The target is the bacterial UPF0235 protein BN641_00475: MSSKKQREITQNGKTGNTASPAGPVWLSTGEDGCILAVHAQPGAKRNAVAGIYNDRLKIALSAPPVDGKANAMLIRFIAETAGVPKSAVAVISGETSRTKRVRIRGLSSADAAAAFSPKNA

The starting design is a helical minibinder of 90 residues: SNNMSDEELLEKAKQHAEYLYNFQGLPDEEVDDYTFEELLSVLSEARKGLREIIINNVLPDLSDEEKEEYYELVKKSVDELYEILKERLQ

Predicted starting complex, target first:
């Protein structure tokens, strides 16, 4: 019997994630927090972590990809998911791209992995 | 009039194509390999029903005014990208 209902179930080591000190390939340690490698997918019905795409954390966003609306929604979603203020979250590269790097100040890589890894199910 | 690099144009067009095609059934992963010509085609097709796509499907909880704002912003951006792509493919 295959691992029932496993989309992203144990993805903290089973979907091409390597056993590095940082853990997930989409996560790295920054100087004062961590950095997420993100693939932002516009046009969703809800904001959600939607798995991993091209070694990036895929985040579905309901905002259109115009005039910073998707970026603002991304920042809010990440802050809420991580339990940090919005001011701690910044897009540090890829502001006009689906491929982004997002810094979260004051959040360890371990806590980020716990907050953003796709759930087991 | 636009000084957008080819890389910026390509990526911006891919973002819009991905946003728009969710209602046309195109696979997510294929947009990354699209050429300017393919992106022009996607935008051209989507423009035929753009208002319906935006007003009826994006964030159903938005007020009518907010939906109109989103439509106006997306329409402006799609129309601009369409014209730039046409110019660069001529």
């Amino acid at each position: 019997m295959s691992s029932k209902k496993q989309r992203e179930i144990t993805q903290n080591g089973k979907t091409g994630n390597t056993a590095s000190p940082a853990g997930p390939v989409w996560l790295s340690t920054g100087e004062d927090g961590c950095i997420l490698a993100v693939h932002a997918q516009p046009g969703a019905k809800r904001n959600a972590v939607a798995g991993i795409y091209n070694d990036r954390l895929k985040i579905a966003l309901s905002a259109p990809p115009v005039d910073g609306k998707a970026n603002a929604m991304l920042i809010r979603f990440i802050a809420e998911t991580a339990g940090v203020p919005k001011s701690a979250v910044a897009v540090i590269s890829g502001e006009t791209s689906r491929t982004k790097r997002v810094r979260i100040r004051g959040l360890s890589s371990a806590d980020a992995a716990a907050a953003f890894s796709p759930k087991n199910a | 009039s636009n000084n957008m690099s080819d890389e910026e144009l390509l990526e911006k067009a891919k973002q819009h194509a991905e946003y728009l095609y969710n209602f046309q059934g195109l696979p997510d992963e294929e947009v990354d390999d699209y050429t300017f010509e393919e992106l022009l085609s996607v935008l051209s097709e989507a423009r035929k029903g753009l208002r319906e796509i935006i007003i009826n499907n994006v964030l159903p909880d938005l007020s009518d005014e907010e939906k109109e704002e989103y439509y106006e912003l997306v329409k402006k951006s799609v129309d601009e990208l369409y014209e730039i792509l046409k110019e660069r493919l001529q």

The site consists mostly of loops. The target's Pro64, Pro65 and Val66 form a nonpolar patch, while its Gln41 to Gly43 stretch offers a side-chain amide and exposed backbone. Another target loop carries Thr96, Ser97 and the positively charged Arg98. The binder lays its first helix across these features, with support from its second and fourth.

All structures and binding effects described here are computed, and none has been measured. Each step makes a swap in the parent, the best binder so far.

## Step 1: Tyr70Thr

Tyr70, in the binder's fourth helix, rests against the target's Pro64 and Lys69. With threonine there, predicted affinity seems about the same, and the parent is kept. The shorter side chain only grazes Pro64, which suggests that the ring's packing contributes little.

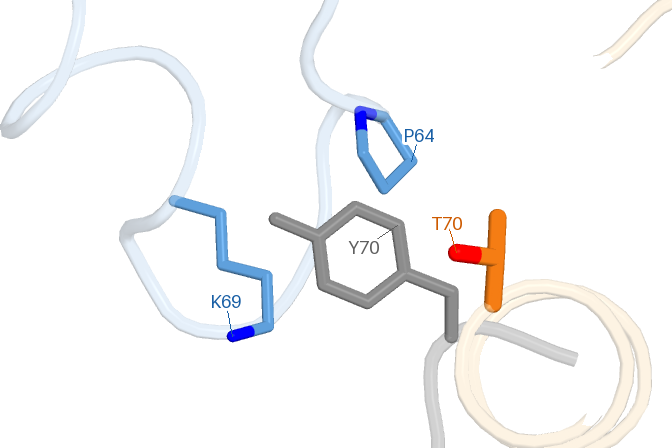
Tyr70Thr, with the old side chain in gray, the new one in orange and the target's Pro64 and Lys69 in blue. Here and below, any dashes link polar atoms that lie close in one sampled model; the discussion ignores those that don't recur across predictions.

## Step 2: Gln15Asp

Gln15, in the binder's first helix, lies against the target's Pro65, Ser97 and Arg98 and hydrogen-bonds to the backbone of Thr96. With aspartate, predicted engagement fades sharply, and the swap is dropped. The variant cannot be placed reliably on the target. A shorter, charged side chain may fail to supply contacts on which this parent depends.

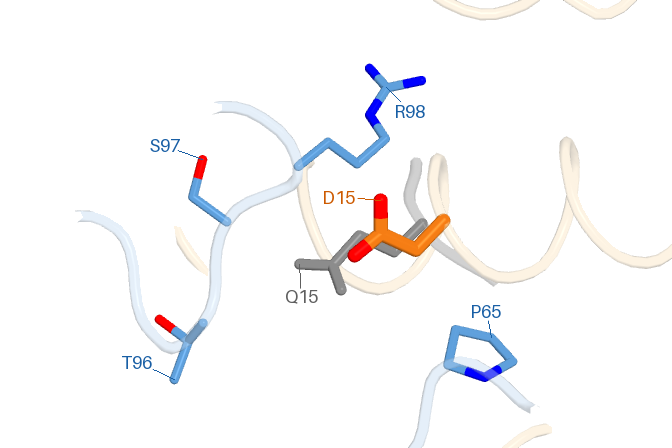
Gln15Asp beside the target's Pro65, Thr96, Ser97 and Arg98.

## Step 3: Glu11Gln

Glu11 of the first helix hydrogen-bonds to the target's Ser97 and to the backbone of Arg98, and also forms a salt bridge with that arginine. The computed consequence of glutamine for complex formation is a loss, so Glu11 stays. No dependable structure emerges, but since glutamine keeps the size and removes the charge, weaker attraction to Arg98 is a plausible cause.

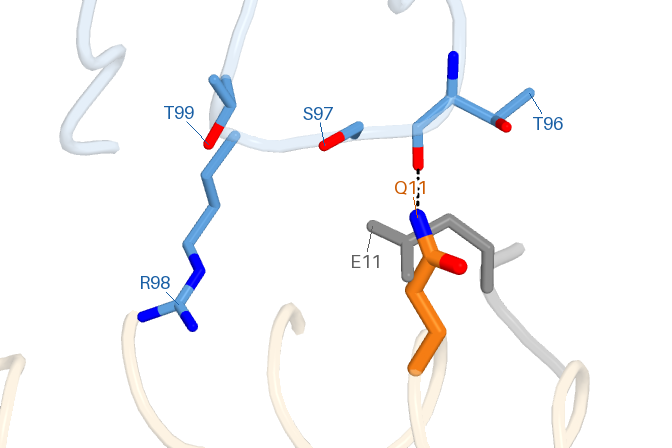
Glu11Gln with the target's Thr96, Ser97, Arg98 and Thr99.

## Step 4: Asp32Gln

From the binder's second helix, Asp32 makes a hydrogen bond to the target's Tyr53 and a salt bridge with its Arg98. Carrying Asp32Gln, the binder is predicted to interact more weakly than the parent, which is retained. The new arrangement is uncertain. A neutral amide cannot form the salt bridge, and its extra length may misalign the bond to Tyr53.

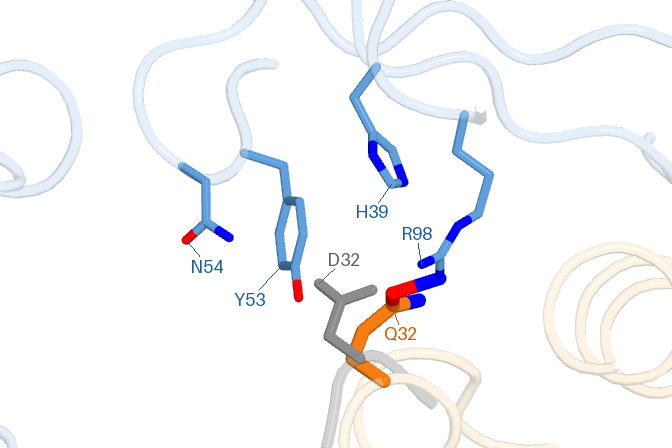
Asp32Gln among the target's His39, Tyr53, Asn54 and Arg98.

## Step 5: Asp32Pro

The same aspartate, partner to the target's Tyr53 and Arg98, now becomes proline. Modelled affinity appears far lower, and the swap is discarded. There is no trustworthy pose to inspect. Proline removes the carboxylate, as glutamine does, but also lacks a backbone NH and may distort the helix, which could account for the larger penalty.

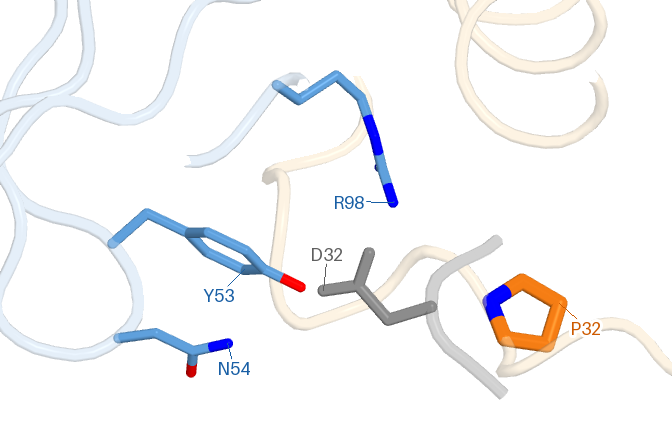
Asp32Pro laid onto the parent's pose, near the target's Tyr53, Asn54 and Arg98.

## Step 6: Leu59Arg

Leu59 sits in a binder loop and touches the target's Ser62. With arginine in its place, engagement is expected to weaken, so leucine remains. The variant's contacts are unresolved. A long, charged side chain may be harder to accommodate than a compact nonpolar one, particularly at a site that already bears positive charges.

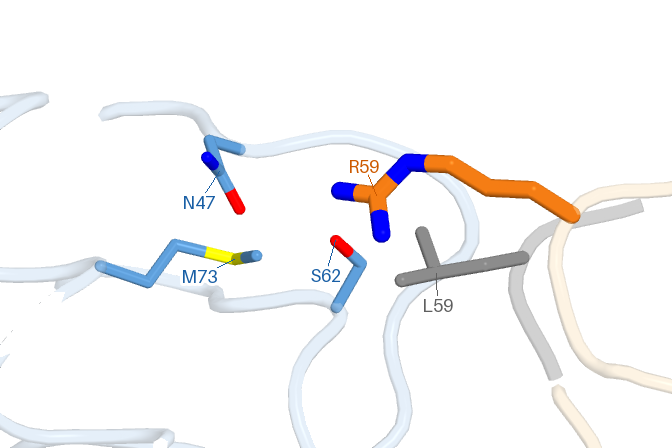
Leu59Arg superimposed on the parent's pose, with the target's Asn47, Ser62 and Met73.

## Step 7: Asn22Tyr

Asn22 of the first helix hydrogen-bonds to the backbone of the target's Pro42. For complex formation, tyrosine brings a predicted loss, and the parent stands. Although the modelled geometry is unreliable, a small amide suits a close approach to backbone, and a bulky ring probably cannot make the same bond from the same distance.

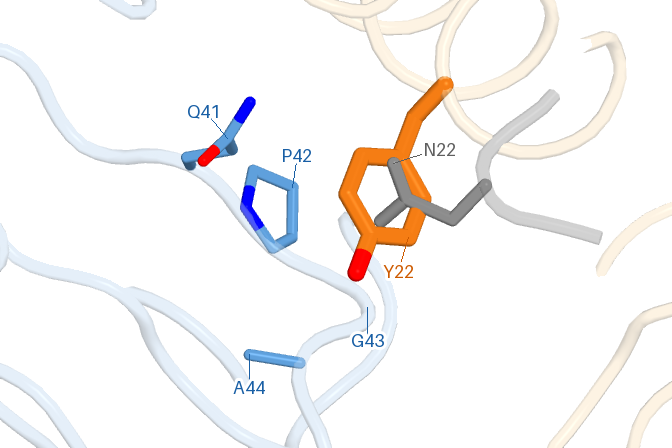
Asn22Tyr alongside the target's Gln41, Pro42, Gly43 and Ala44.

## Step 8: Tyr19Glu

Tyr19, also in the first helix, spans two parts of the target, touching Pro42 and Gly43 as well as Pro64 and Pro65. With glutamate there, the binder forms a far weaker computed interaction, and the swap is rejected. No clear binding mode is found. Aromatic rings sit well against prolines, so glutamate likely gives up that packing while bringing a charge into largely nonpolar surroundings.

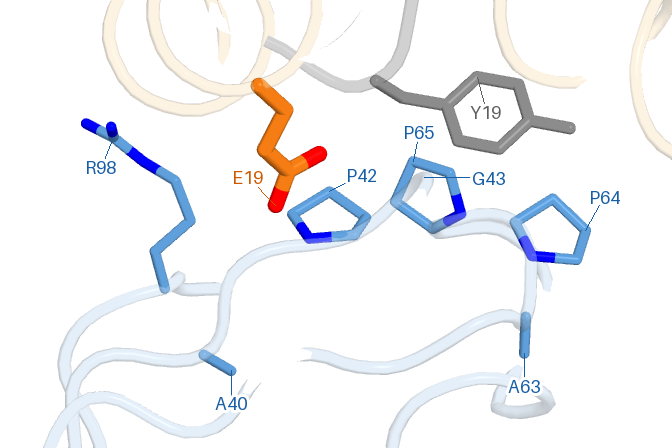
Tyr19Glu laid onto the parent's pose, among target residues including Pro42, Gly43, Pro64 and Pro65.

## Step 9: Phe23Leu

One helical turn further along the binder, Phe23 makes only glancing contact with the target's Gly43 and Lys45. The leucine variant's predicted affinity is far higher, and it becomes the parent. Leu23 brushes the same residues just as lightly, so the contacts do not explain the gain. Possibly the smaller side chain lets the helix settle more comfortably.

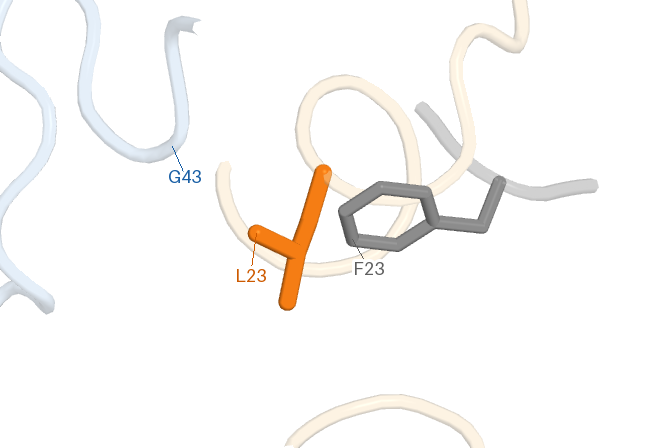
Phe23Leu near the target's Gly43, with the old binder laid onto the new pose.

## Step 10: Tyr70Met

In the new parent, Tyr70 lies against the target's Ala63, Pro64 and Lys69. With methionine, modelled engagement remains roughly steady, and the swap is not carried forward. Met70 touches only Pro64. Elsewhere, binder Ser77 meets target Val66, and binder Glu69 loses its salt bridge with target Lys69. Together with the threonine result, this suggests that the position does not require a ring.

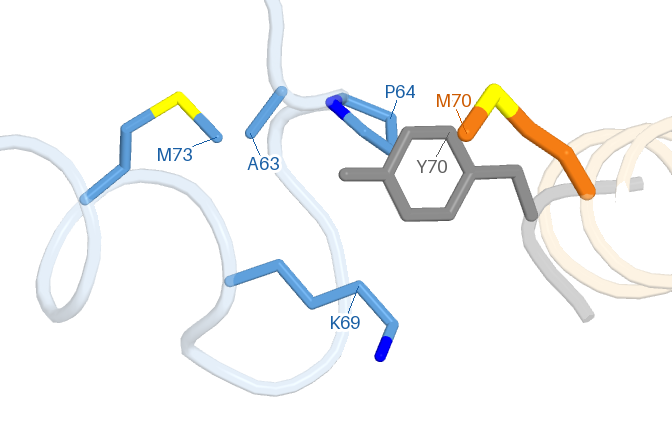
Tyr70Met with the target's Ala63, Pro64, Lys69 and Met73.

## Step 11: Asp28Thr

Asp28, in the loop after the binder's first helix, pairs with the target's Lys58 in the starting design, but in this parent it hydrogen-bonds to target Gln41. The predicted effect of threonine on complex formation is a gain, and Phe23Leu + Asp28Thr becomes the parent.

Thr28 keeps the bond to Gln41. The binder's Glu18 leaves target Pro42, hydrogen-bonds to Gln41 and settles against both it and Arg98, while the salt bridge from binder Glu69 to target Lys69 disappears. Removing a negative charge near Gln41 may make it easier for Glu18 to approach.

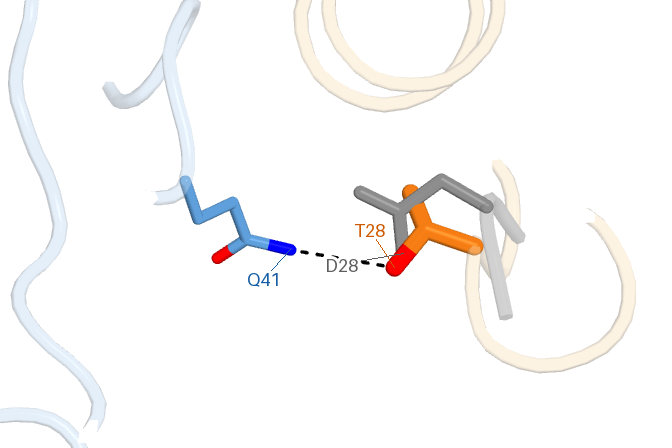
Asp28Thr next to the target's Gln41.

## Step 12: Gln15Asp

The binder's Gln15 now touches just Pro65 and Arg98 of the target. Carrying aspartate there, the binder is expected to interact more weakly than the parent, so glutamine stays. Asp15 reaches the same residues, while binder Glu18 regains target Pro42 and binder Leu73 loses target Val66. The penalty is milder than in step 2, perhaps because this parent has no bond from Gln15 to the target's backbone to lose.

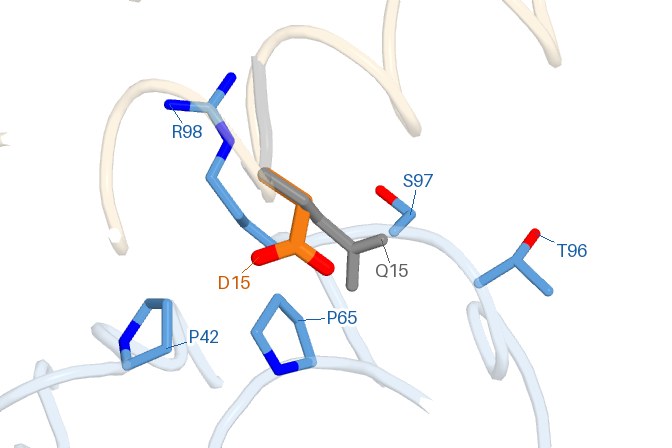
Gln15Asp amid the target's Pro42, Pro65, Thr96, Ser97 and Arg98.

## Step 13: Lys14Leu

Lys14 of the first helix lies against the target's Arg98, bringing like charges close together. With leucine, computed affinity is higher, and the swap joins the parent. Leu14 still touches Arg98, and binder Gln15 gains contact with target Thr96. Leucine probably preserves the packing while relieving the repulsion, a benefit that seems to outweigh the accompanying loss of the salt bridge from binder Glu11 to Arg98.

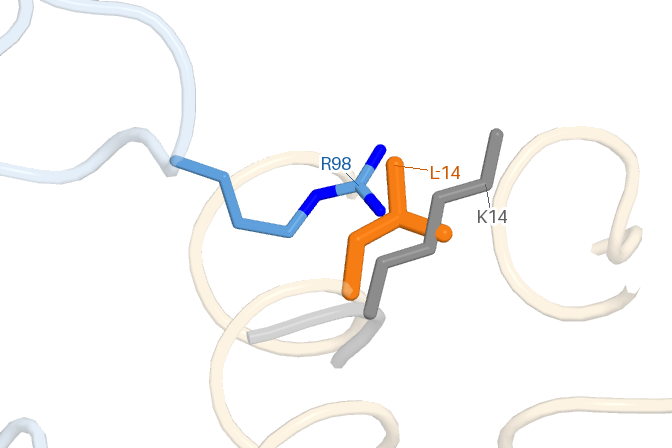
Lys14Leu beside the target's Arg98.

## Step 14: Thr28Gln

The binder's loop residue Thr28 hydrogen-bonds to the target's Gln41. With glutamine, predicted engagement falls steeply, and threonine is kept. Gln28 hardly meets Gln41, and binder Glu18 also loses its hydrogen bond to that residue. The binder's Asp32 loses a bond to target Asn54, and its Ser77 parts from target Val66. New contacts by binder Glu11, Glu18 and Asn22 apparently do not compensate. The longer side chain may be unable to bond at such close range, unsettling the surrounding network.

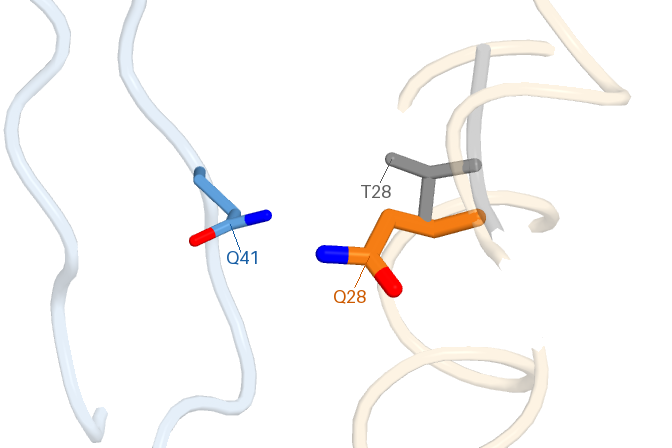
Thr28Gln with the target's Gln41.

## Step 15: Leu23Asn

In this parent, Leu23 rests on the target's Gly43. The modelled consequence of asparagine is a large loss in complex formation, and the parent is unchanged. The variant has no convincing placement. Asparagine is close to leucine in size but polar, so, taken with the phenylalanine comparison, the position appears to prefer a nonpolar side chain of moderate bulk.

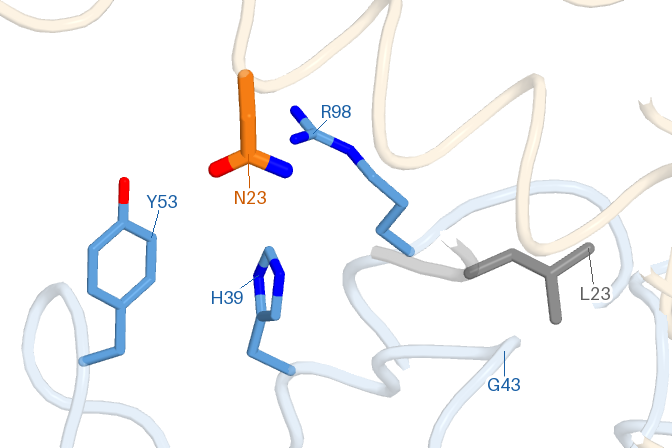
Leu23Asn laid onto the parent's pose, with the target's His39, Gly43, Tyr53 and Arg98.

## Step 16: Gln15Asp

With Leu14 as its neighbour, the binder's Gln15 contacts the target's Pro65, Thr96, Ser97 and Arg98. Carrying Gln15Asp, the binder forms a predicted interaction that roughly matches the parent's, and the parent is retained. Asp15 touches only Pro65 and Arg98, and Leu14 loses contact with the arginine. These contacts do not explain why a previously costly swap is now tolerated, although the rest of the interface may have come to depend less on this position.

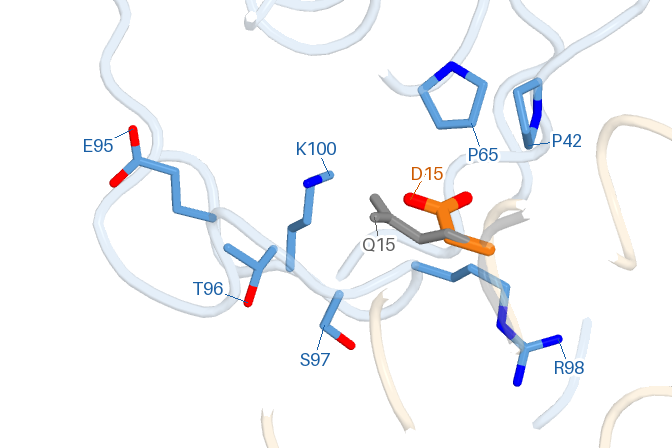
Gln15Asp among target residues including Pro65, Thr96, Ser97 and Arg98.

## What the target wants

The best design is Lys14Leu + Phe23Leu + Asp28Thr. It is predicted to bind far better than the start, and its interface is modelled with confidence.

Its sequence is: SNNMSDEELLEKALQHAEYLYNLQGLPTEEVDDYTFEELLSVLSEARKGLREIIINNVLPDLSDEEKEEYYELVKKSVDELYEILKERLQ

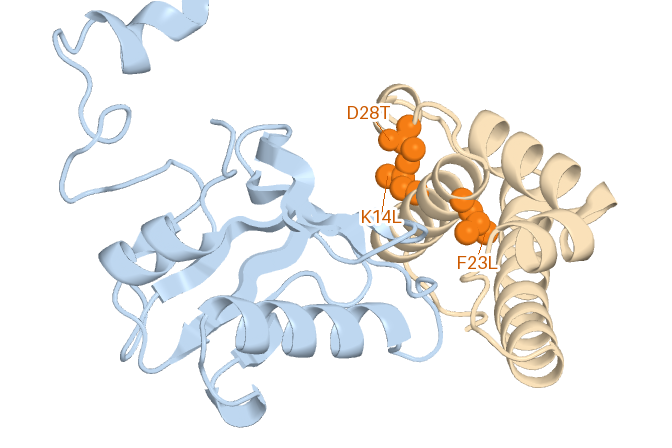
The whole final complex, with the target in pale blue, the binder in pale orange and the side chains of Lys14Leu + Phe23Leu + Asp28Thr as orange spheres.

The predictions favor a binder whose first helix carries much of the interface. Its aromatic Tyr19 lies among the target's prolines, its small Asn22 bonds to the backbone of target Pro42 and Gly43, and its Leu23 covers Gly43. In the following binder loop, a short, neutral hydrogen-bonding residue, Thr28, joins Glu18 in holding the target's Gln41.

Around the target's Arg98, the predictions favor acidic partners and nonpolar packing. The binder's Glu18 and Asp32 supply salt bridges, with Asp32 also bonding to target Tyr53 and Asn54, while binder Leu14 lies against the arginine. Glutamate is preferred to glutamine at binder position 11, at least in the starting design. Glutamine is the safer choice at position 15, where the cost of aspartate depends on the parent. The fourth helix covers the target's Pro64 and Val66, with latitude for threonine or methionine at binder position 70.

The predictions disfavor lysine at binder position 14, arginine at 59, an acid at 19 and bulky rings at 22 or 23. They also argue against a polar residue at 23, aspartate or especially glutamine at 28, and loss of the carboxylate at 32, most of all to proline.